# Fitting an antibody to a phage tail assembly chaperone

How does an antibody grip a surface that is partly greasy and partly polar? On this phage tail assembly chaperone (E, or 41 or 14) from Rhodobacterales, the site combined hydrophobic helix residues, an asparagine, a strand's backbone and an acidic loop. Burying hydrocarbon generally pays, but polar groups stripped of water need new partners.

The target sequence: MAHTETYTLEYPFTHKGEEVTELTIRRPKMRDLKKFEAIKDKMKKSFTMLSDLAEIGPDTVEELDPVDFNAASVMIAGFLGVSEEEIQKISGQFPSS

The starting antibody Fv: VH: QVQLVQSGAEVKKPGSSVKVSCKASGGTLIDIEISWVRQAPGQGLEYLGWIGLVNGMTKYNEKFKGRVTITADKSTSTAYMELSSLRSEDTAVYYCARIDYSNGKLVPFKYWGQGTMVTVSS VL: DVVMTQSPLSLPVTLGQPASISCRSSQSLLYKNGVNYLYWFQQRPGQSPRRLIYKASNLASGVPDRFSGSGSGTDFTLKISRVEAEDVGVYYCMQALQFPYTFGQGTKLEIK

Folding the sequences together gives this model.
Amino acid sequence: MAHTETYTLEYPFTHKGEEVTELTIRRPKMRDLKKFEAIKDKMKKSFTMLSDLAEIGPDTVEELDPVDFNAASVMIAGFLGVSEEEIQKISGQFPSS
Amino acid sequence: QVQLVQSGAEVKKPGSSVKVSCKASGGTLIDIEISWVRQAPGQGLEYLGWIGLVNGMTKYNEKFKGRVTITADKSTSTAYMELSSLRSEDTAVYYCARIDYSNGKLVPFKYWGQGTMVTVSS
Amino acid sequence: DVVMTQSPLSLPVTLGQPASISCRSSQSLLYKNGVNYLYWFQQRPGQSPRRLIYKASNLASGVPDRFSGSGSGTDFTLKISRVEAEDVGVYYCMQALQFPYTFGQGTKLEIK
């Protein structure tokens, strides 16, 4: 059963004639985790995770305002923390709010 | 509920560096970003830069090019701002503020630290 | 950098009377999505800034409805319908459209 969450962009944009106002980000599967774990560079890893999990091209990811890229990264980190108990122990905690 | 607690006041000589800390209390710093803002005595507010806490991305106001470094330590839920080559005009109260993520959108600048007075004596 | 200019810089007001603070930007803050990236903050004496209004006209949670924001493009206004003693402090506008984010000079509100 696929689960997704939606992030509303702070700075929407137009890419290839289409308005991008939000990102719909799916929960990762073990296949995704295996792929992402093999990526050593933090920035390349973040780009790949967002491109794959939001199902948008790398060129669309490059159009995001940095604040929106960072927000999507937080949402993805939340999925990884919830999906993997051990990763949560190592990678940090979600904010209490 | 969440509080940002900053390190204590500092007195520095020109040419030295200062490192101000900002620690989350009642939560963590796994938020969208931590921003740093300063306020010289009797003056307005001035934005220094920010750090994205998940991926470590930073952005700095070019006015402080090369003098400001913003970092974070997830294990202690603490962000840092370091200002080098201090001058008397760097005398100010330094604040951290954060942009929260809630219900699928940003909530900017909801929480602020109490401020840290940095005095650069000539 | 986008220059933010506030007026007045000093605003003495009688309790219970309205107050109005103007903020002008050197560039339009109206983004192509129809949103103005303009914020208002209050800084009470000895305290950190507090968010009052976001995106020009939206009241932040926990802020009394006697505060309101209006304007678009380059001209913005913060209004207090009936000033109370707790409203004493300095009010800042801030733009968040173009980095670095920049603030107005501040408007000091005092009870006369």

All structures and binding changes were computed, and none was checked by measurement. Numbering is sequential along each chain, and antibody residues are marked VH or VL.

In the starting model, VH covered the target's helical face and the strand around Tyr7, while VL held the loop from Glu10 to Pro12. Each variant was built from, and compared with, the best design so far: the parent sequence.

## VH V54R + VL Y37K

For the VH V54R + VL Y37K variant, we expected binding roughly on par with the parent's. VL Lys37 kept the hydrogen bond to the target's Glu10 backbone and added a salt bridge, but VH Arg54 lost contact with target Val74. The pose shifted, trading other contacts too. Gains may have offset losses, and neither mutation was kept.

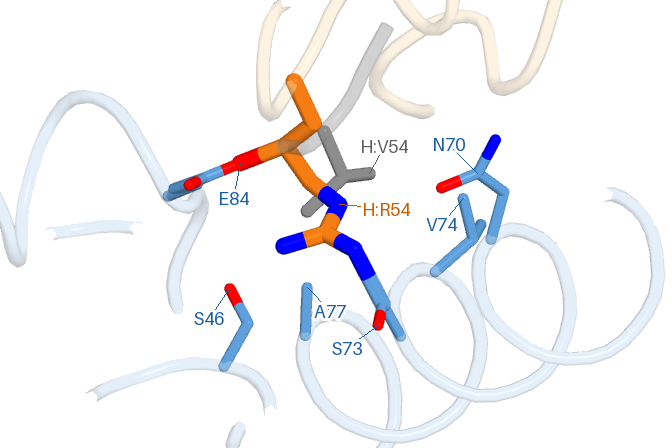
VH V54R near target Ser73 and Val74, with the old side chain gray, the new one orange and target residues blue. These views use one predicted model apiece and draw its polar contacts as dashes; the text goes by what most predictions agree on, which may be fewer bonds.

## VH Y101L

Once the binder took on VH Y101L, its predicted engagement was enhanced. Leucine lay against target Tyr7 and Met75, just as tyrosine had, so the contacts alone didn't explain the gain. Perhaps a smaller, wholly nonpolar side chain fitted this patch more comfortably. This became the parent sequence.

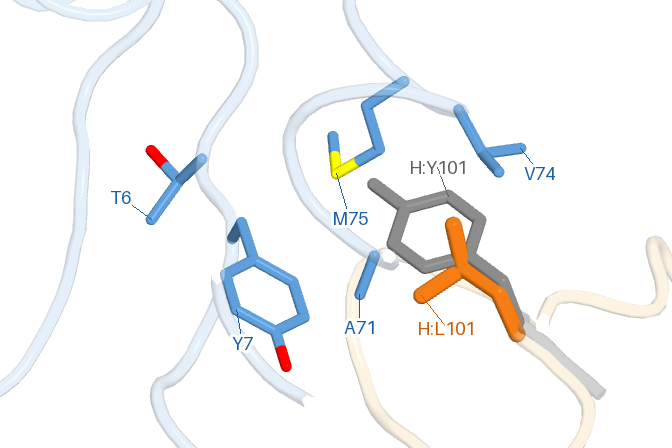
VH Y101L beside target Tyr7 and Met75.

## VH K110D + VL Y31S

Adding VH K110D + VL Y31S made modelled binding much weaker, and the pair was dropped. No reliable pose emerged. VH Lys110 had made no lasting contact, whereas VL Tyr31 had rested on target Tyr11 and Pro12 and hydrogen-bonded to the latter's backbone. Losing that ring was a plausible cause, though the charge reversal could also have mattered.

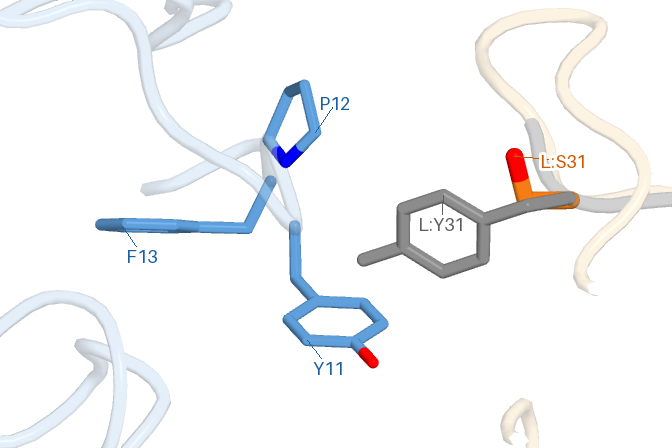
VL Y31S overlaid on the parent's pose, near target Tyr11 and Pro12.

## VH E33M + VL Y39K

With VH E33M + VL Y39K in place, the target was predicted to be engaged far worse. The original residues had only grazed target Val67 and Glu10, respectively. Without a trustworthy structure, we couldn't blame either mutation, and the parent stood.

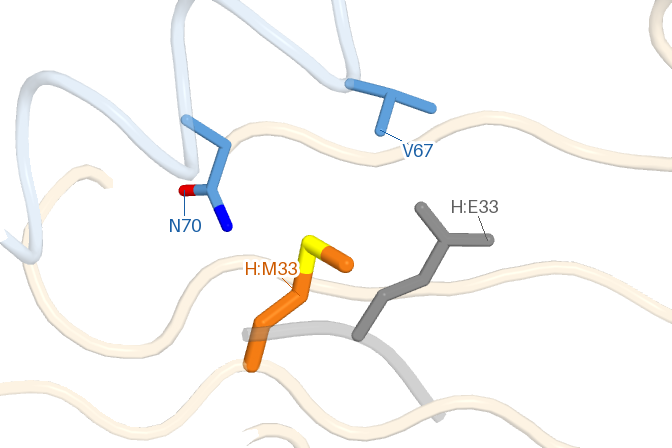
VH E33M near target Val67 and Asn70.

## VL Y101L

For VL Y101L, expected binding was about level with the parent's. A marginal contact with target Tyr11 disappeared, while a shifted pose brought VH Glu33 against target Val67 and Asn70. The ring seemed dispensable, but the mutation wasn't carried forward.

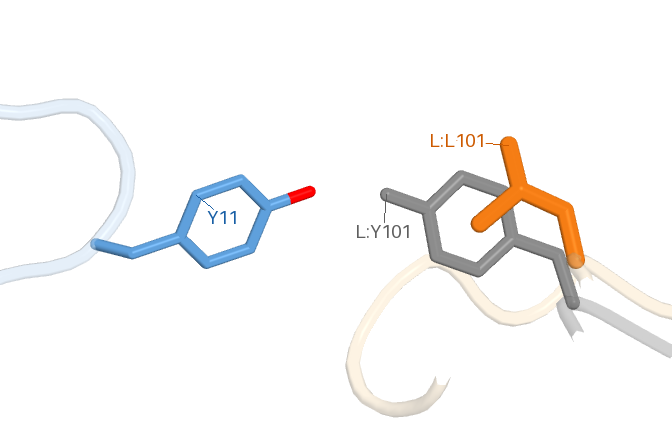
VL Y101L beside target Tyr11.

## VL Y31S + VL Y37S

When the binder took on VL Y31S + VL Y37S, its computed engagement was impaired. Both tyrosines had leaned on the target's loop and hydrogen-bonded to its backbone. Serine keeps a hydroxyl but probably lacked the reach, although the new pose was uncertain. Both tyrosines stayed.

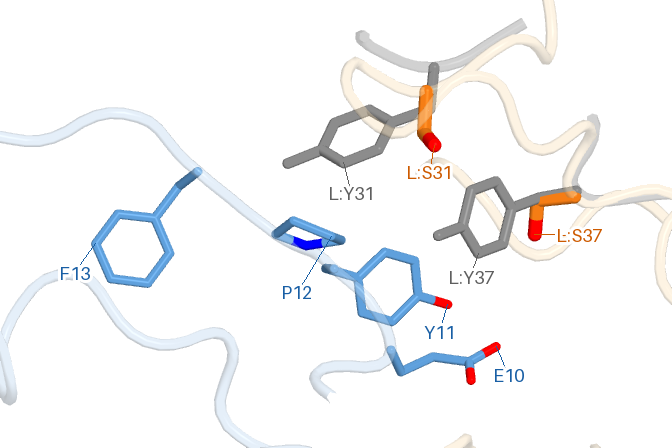
VL Y31S + VL Y37S overlaid on the parent's pose, along target Glu10 to Phe13.

## VH G104T

Adding VH G104T was predicted to weaken binding. The backbone hydrogen bond with target Thr8 survived, threonine reached target Thr6, and VH Glu33 gained contacts, though VH Ile32 lost target Ala71. Those changes offered no clear explanation. The loop may have favored glycine's conformational freedom, and glycine was retained.

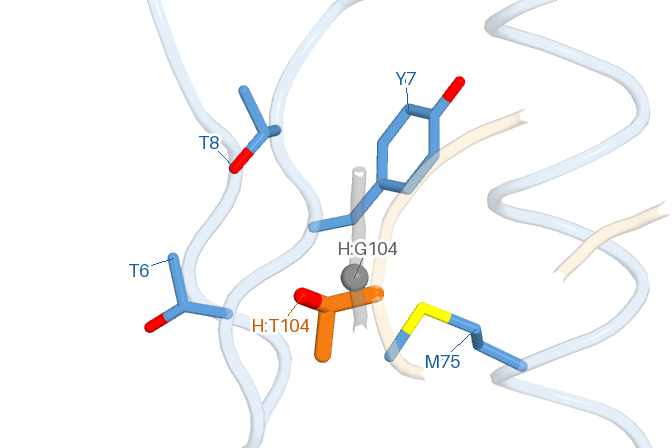
VH G104T beside target Thr6, Tyr7 and Thr8.

## VL Y31S + VL Y37R

With VL Y31S + VL Y37R in place, modelled engagement was far worse than the parent's, and the pair was discarded. Both loop-binding rings were gone again, and the pose was unreliable. Arginine seemed costlier than serine, yet positive charge alone was an unlikely reason, since lysine had been tolerated there in another pairing.

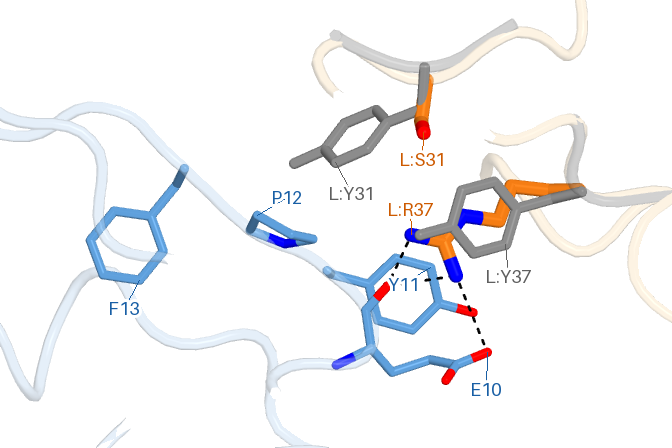
VL Y31S + VL Y37R near target Glu10, Tyr11 and Pro12.

## VH G52H

For VH G52H, we expected weaker binding than the parent's. Glycine had just brushed target Asn70, so an imidazole ring may have crowded that spot, though no dependable pose showed it. The parent was unchanged.

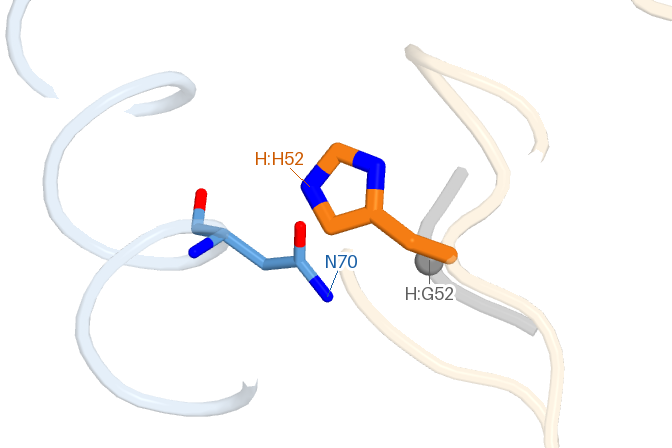
VH G52H overlaid on the parent's pose, beside target Asn70.

## VL Y39H

When the binder took on VL Y39H, predicted engagement was essentially preserved. A faint contact with target Glu10 vanished, while VH Glu33 met target Val67 and VL Lys32 met target Phe13. The position looked peripheral, and histidine wasn't adopted.

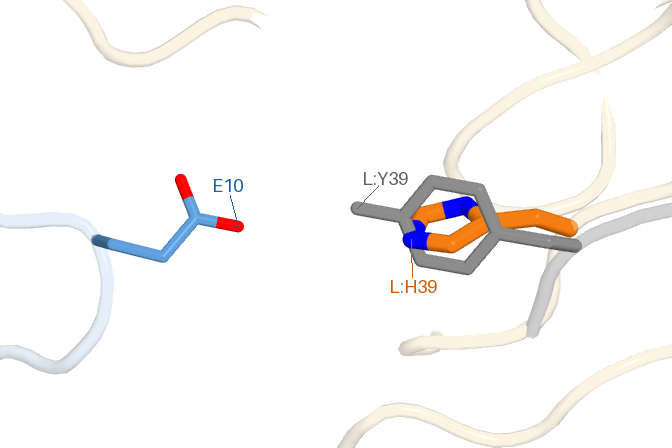
VL Y39H near target Glu10.

## VH G104L + VL N33F

Adding VH G104L + VL N33F made computed binding much weaker. The glycine had bonded to the target's Thr8 backbone, and the asparagine had touched target Pro12. Extra bulk might have disturbed either spot, but the variant couldn't be placed with confidence. Neither mutation was kept.

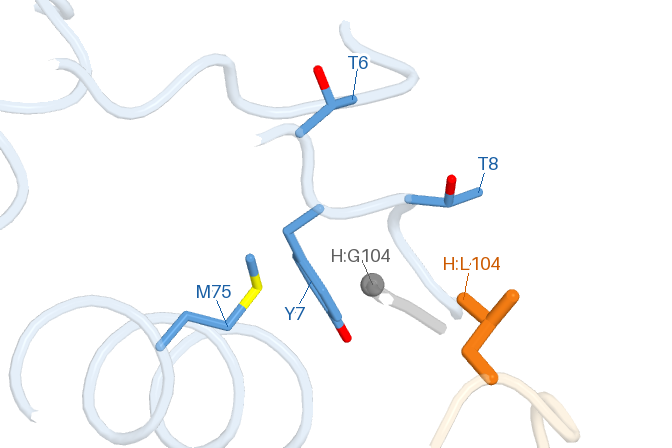
VH G104L overlaid on the parent's pose, near target Thr6 to Thr8.

## VH V54A + VH M57I

With VH V54A + VH M57I in place, the target was predicted to be held about as well as before. In a shifted pose, VH Ala54 exchanged target Val74 for Ser73 and made a backbone hydrogen bond to Asn70. VH Ile57 kept target Phe69 but lost Met43 and Pro66. This edge appeared adaptable, and the parent remained.

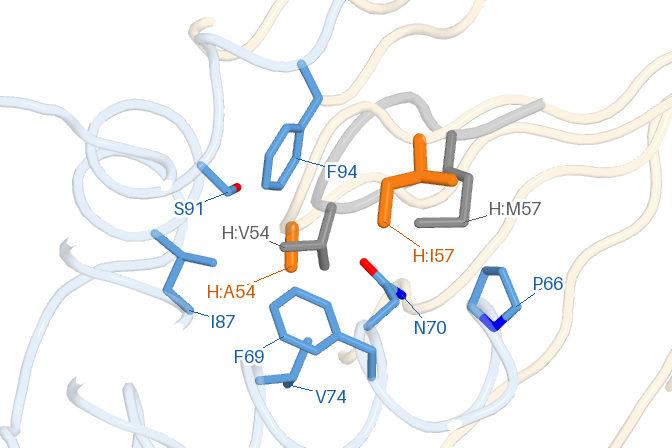
VH V54A + VH M57I near target Pro66, Phe69, Asn70 and Val74.

## VH D31V + VH E33I

For VH D31V + VH E33I, we expected much stronger binding than the parent's. Where glutamate had skimmed target Val67, VH Ile33 settled against Val67 and Asn70, and neighboring VH Ile32 also packed against Asn70. VH Val31 grazed target Val74, whereas aspartate had had no stable partner. Replacing two acids with hydrocarbon plausibly eased the shedding of water at this helix, although their contributions weren't separable. This became the parent sequence.

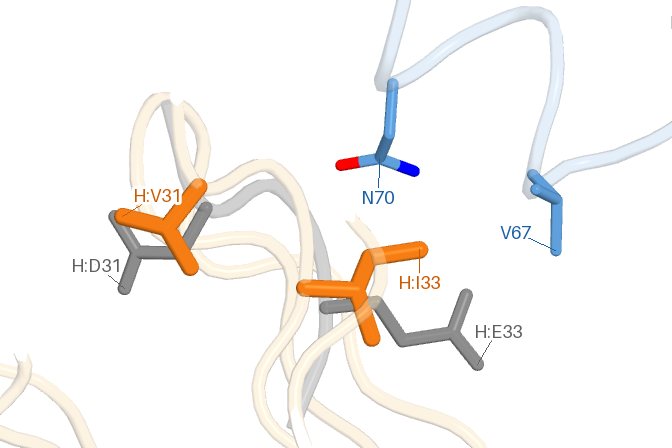
VH D31V + VH E33I with target Val67 and Asn70.

## VH L101H

Once the binder took on VH L101H, its modelled engagement suffered. Histidine kept contact with target Tyr7 but lost Met75. Leucine stayed, having outranked two rings bearing polar groups, which suggested a preference for aliphatic packing here.

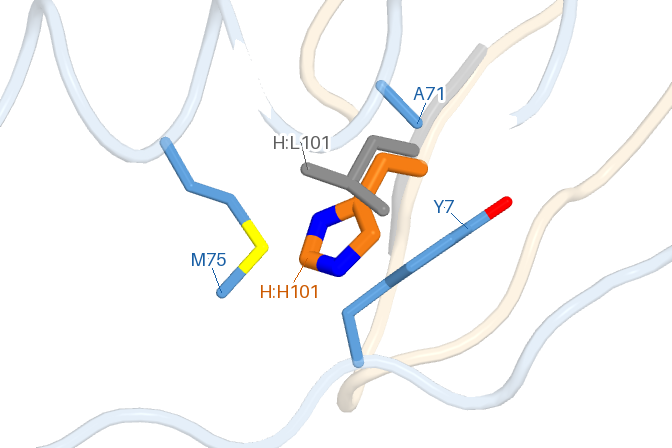
VH L101H beside target Tyr7 and Met75.

## VH I32L + VH L106Y

Adding VH I32L + VH L106Y was predicted to weaken binding greatly. VH Leu32 retained target Asn70, Ala71 and Val74, while VH Tyr106 kept target Glu10 and Val67 but lost Tyr7, and the pose moved. Either the larger ring or the altered branching could have spoiled the fit. Both were set aside.

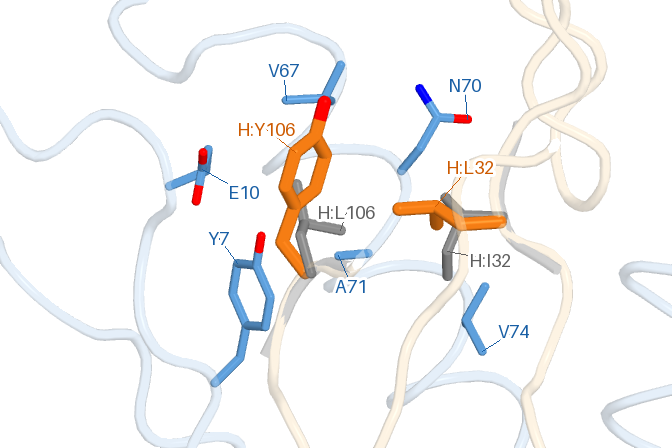
VH I32L + VH L106Y near target Tyr7, Val67 and Ala71, with the parent overlaid on the new pose.

## VH I32V + VH N55S

With VH I32V + VH N55S in place, computed engagement was better than the parent's. Both smaller residues kept their target partners: valine lay against Asn70, Ala71 and Val74, and serine hydrogen-bonded to Asn70. VH Leu106 switched from target Val67 to Ala71. The trimming may have let the helix seat better, and the pair entered the parent sequence.

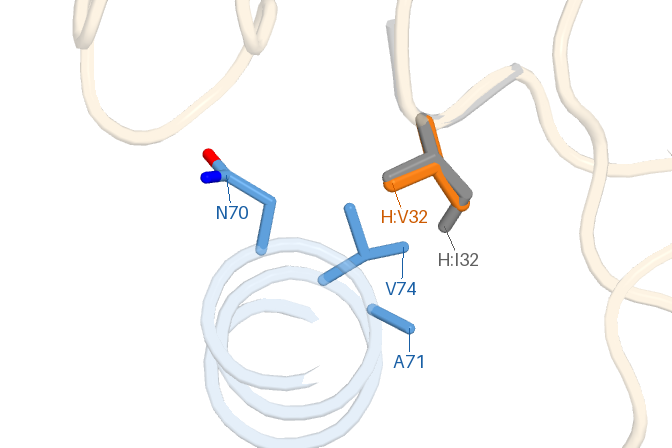
VH I32V beside target Asn70, Ala71 and Val74.

## VH L106I + VL Y101R

For VH L106I + VL Y101R, expected binding fell far below the parent's, with no reliable pose. The leucine had bridged target Tyr7, Glu10 and Ala71, while the tyrosine had lightly touched target Tyr11 and Val67. Changed branching or a charge near hydrophobic surface could have been responsible. Neither was kept.

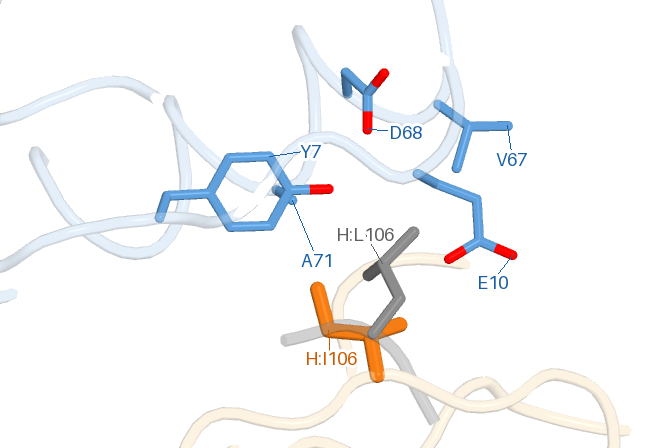
VH L106I overlaid on the parent's pose, near target Tyr7, Glu10 and Ala71.

## VH D31V + I32V + E33I + N55S + Y101L

The best design carried these VH mutations with VL unchanged. It had a confidently modelled interface and was predicted to bind far better than the start.

Its sequence: VH: QVQLVQSGAEVKKPGSSVKVSCKASGGTLIVVIISWVRQAPGQGLEYLGWIGLVSGMTKYNEKFKGRVTITADKSTSTAYMELSSLRSEDTAVYYCARIDLSNGKLVPFKYWGQGTMVTVSS VL: DVVMTQSPLSLPVTLGQPASISCRSSQSLLYKNGVNYLYWFQQRPGQSPRRLIYKASNLASGVPDRFSGSGSGTDFTLKISRVEAEDVGVYYCMQALQFPYTFGQGTKLEIK

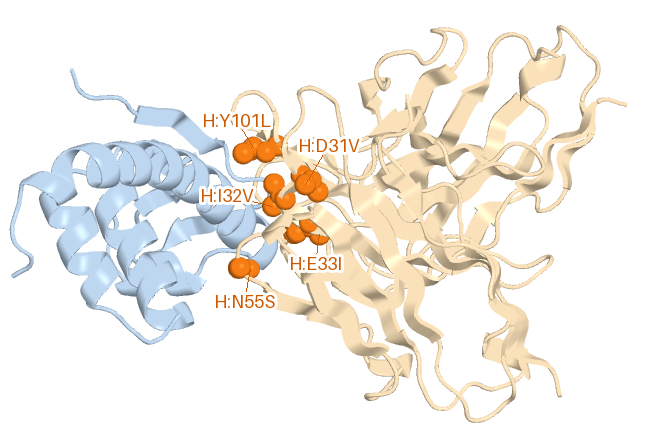
The final complex, with the target pale blue, the binder pale orange and side chains differing from the start as orange spheres.

So what did this target want? The predictions favored compact aliphatic side chains at VH 31 to 33, facing the target helix from Val67 to Val74, with a small hydrogen-bonding residue at VH 55 for its Asn70. They favored leucines at VH 101 and 106, spanning strand and helix. VH Trp50 covered target Pro66 and Val67 but was never varied, while VH 54 and 57 allowed some latitude.

At the target's loop, the favored designs kept VL Tyr31 and Tyr37 for packing and backbone hydrogen bonds, alongside the salt bridge from VL Lys55 to target Glu10. The predictions argued against replacing both tyrosines, enlarging the glycines at VH 52 and 104, or leaving a pair of acids at VH 31 and 33.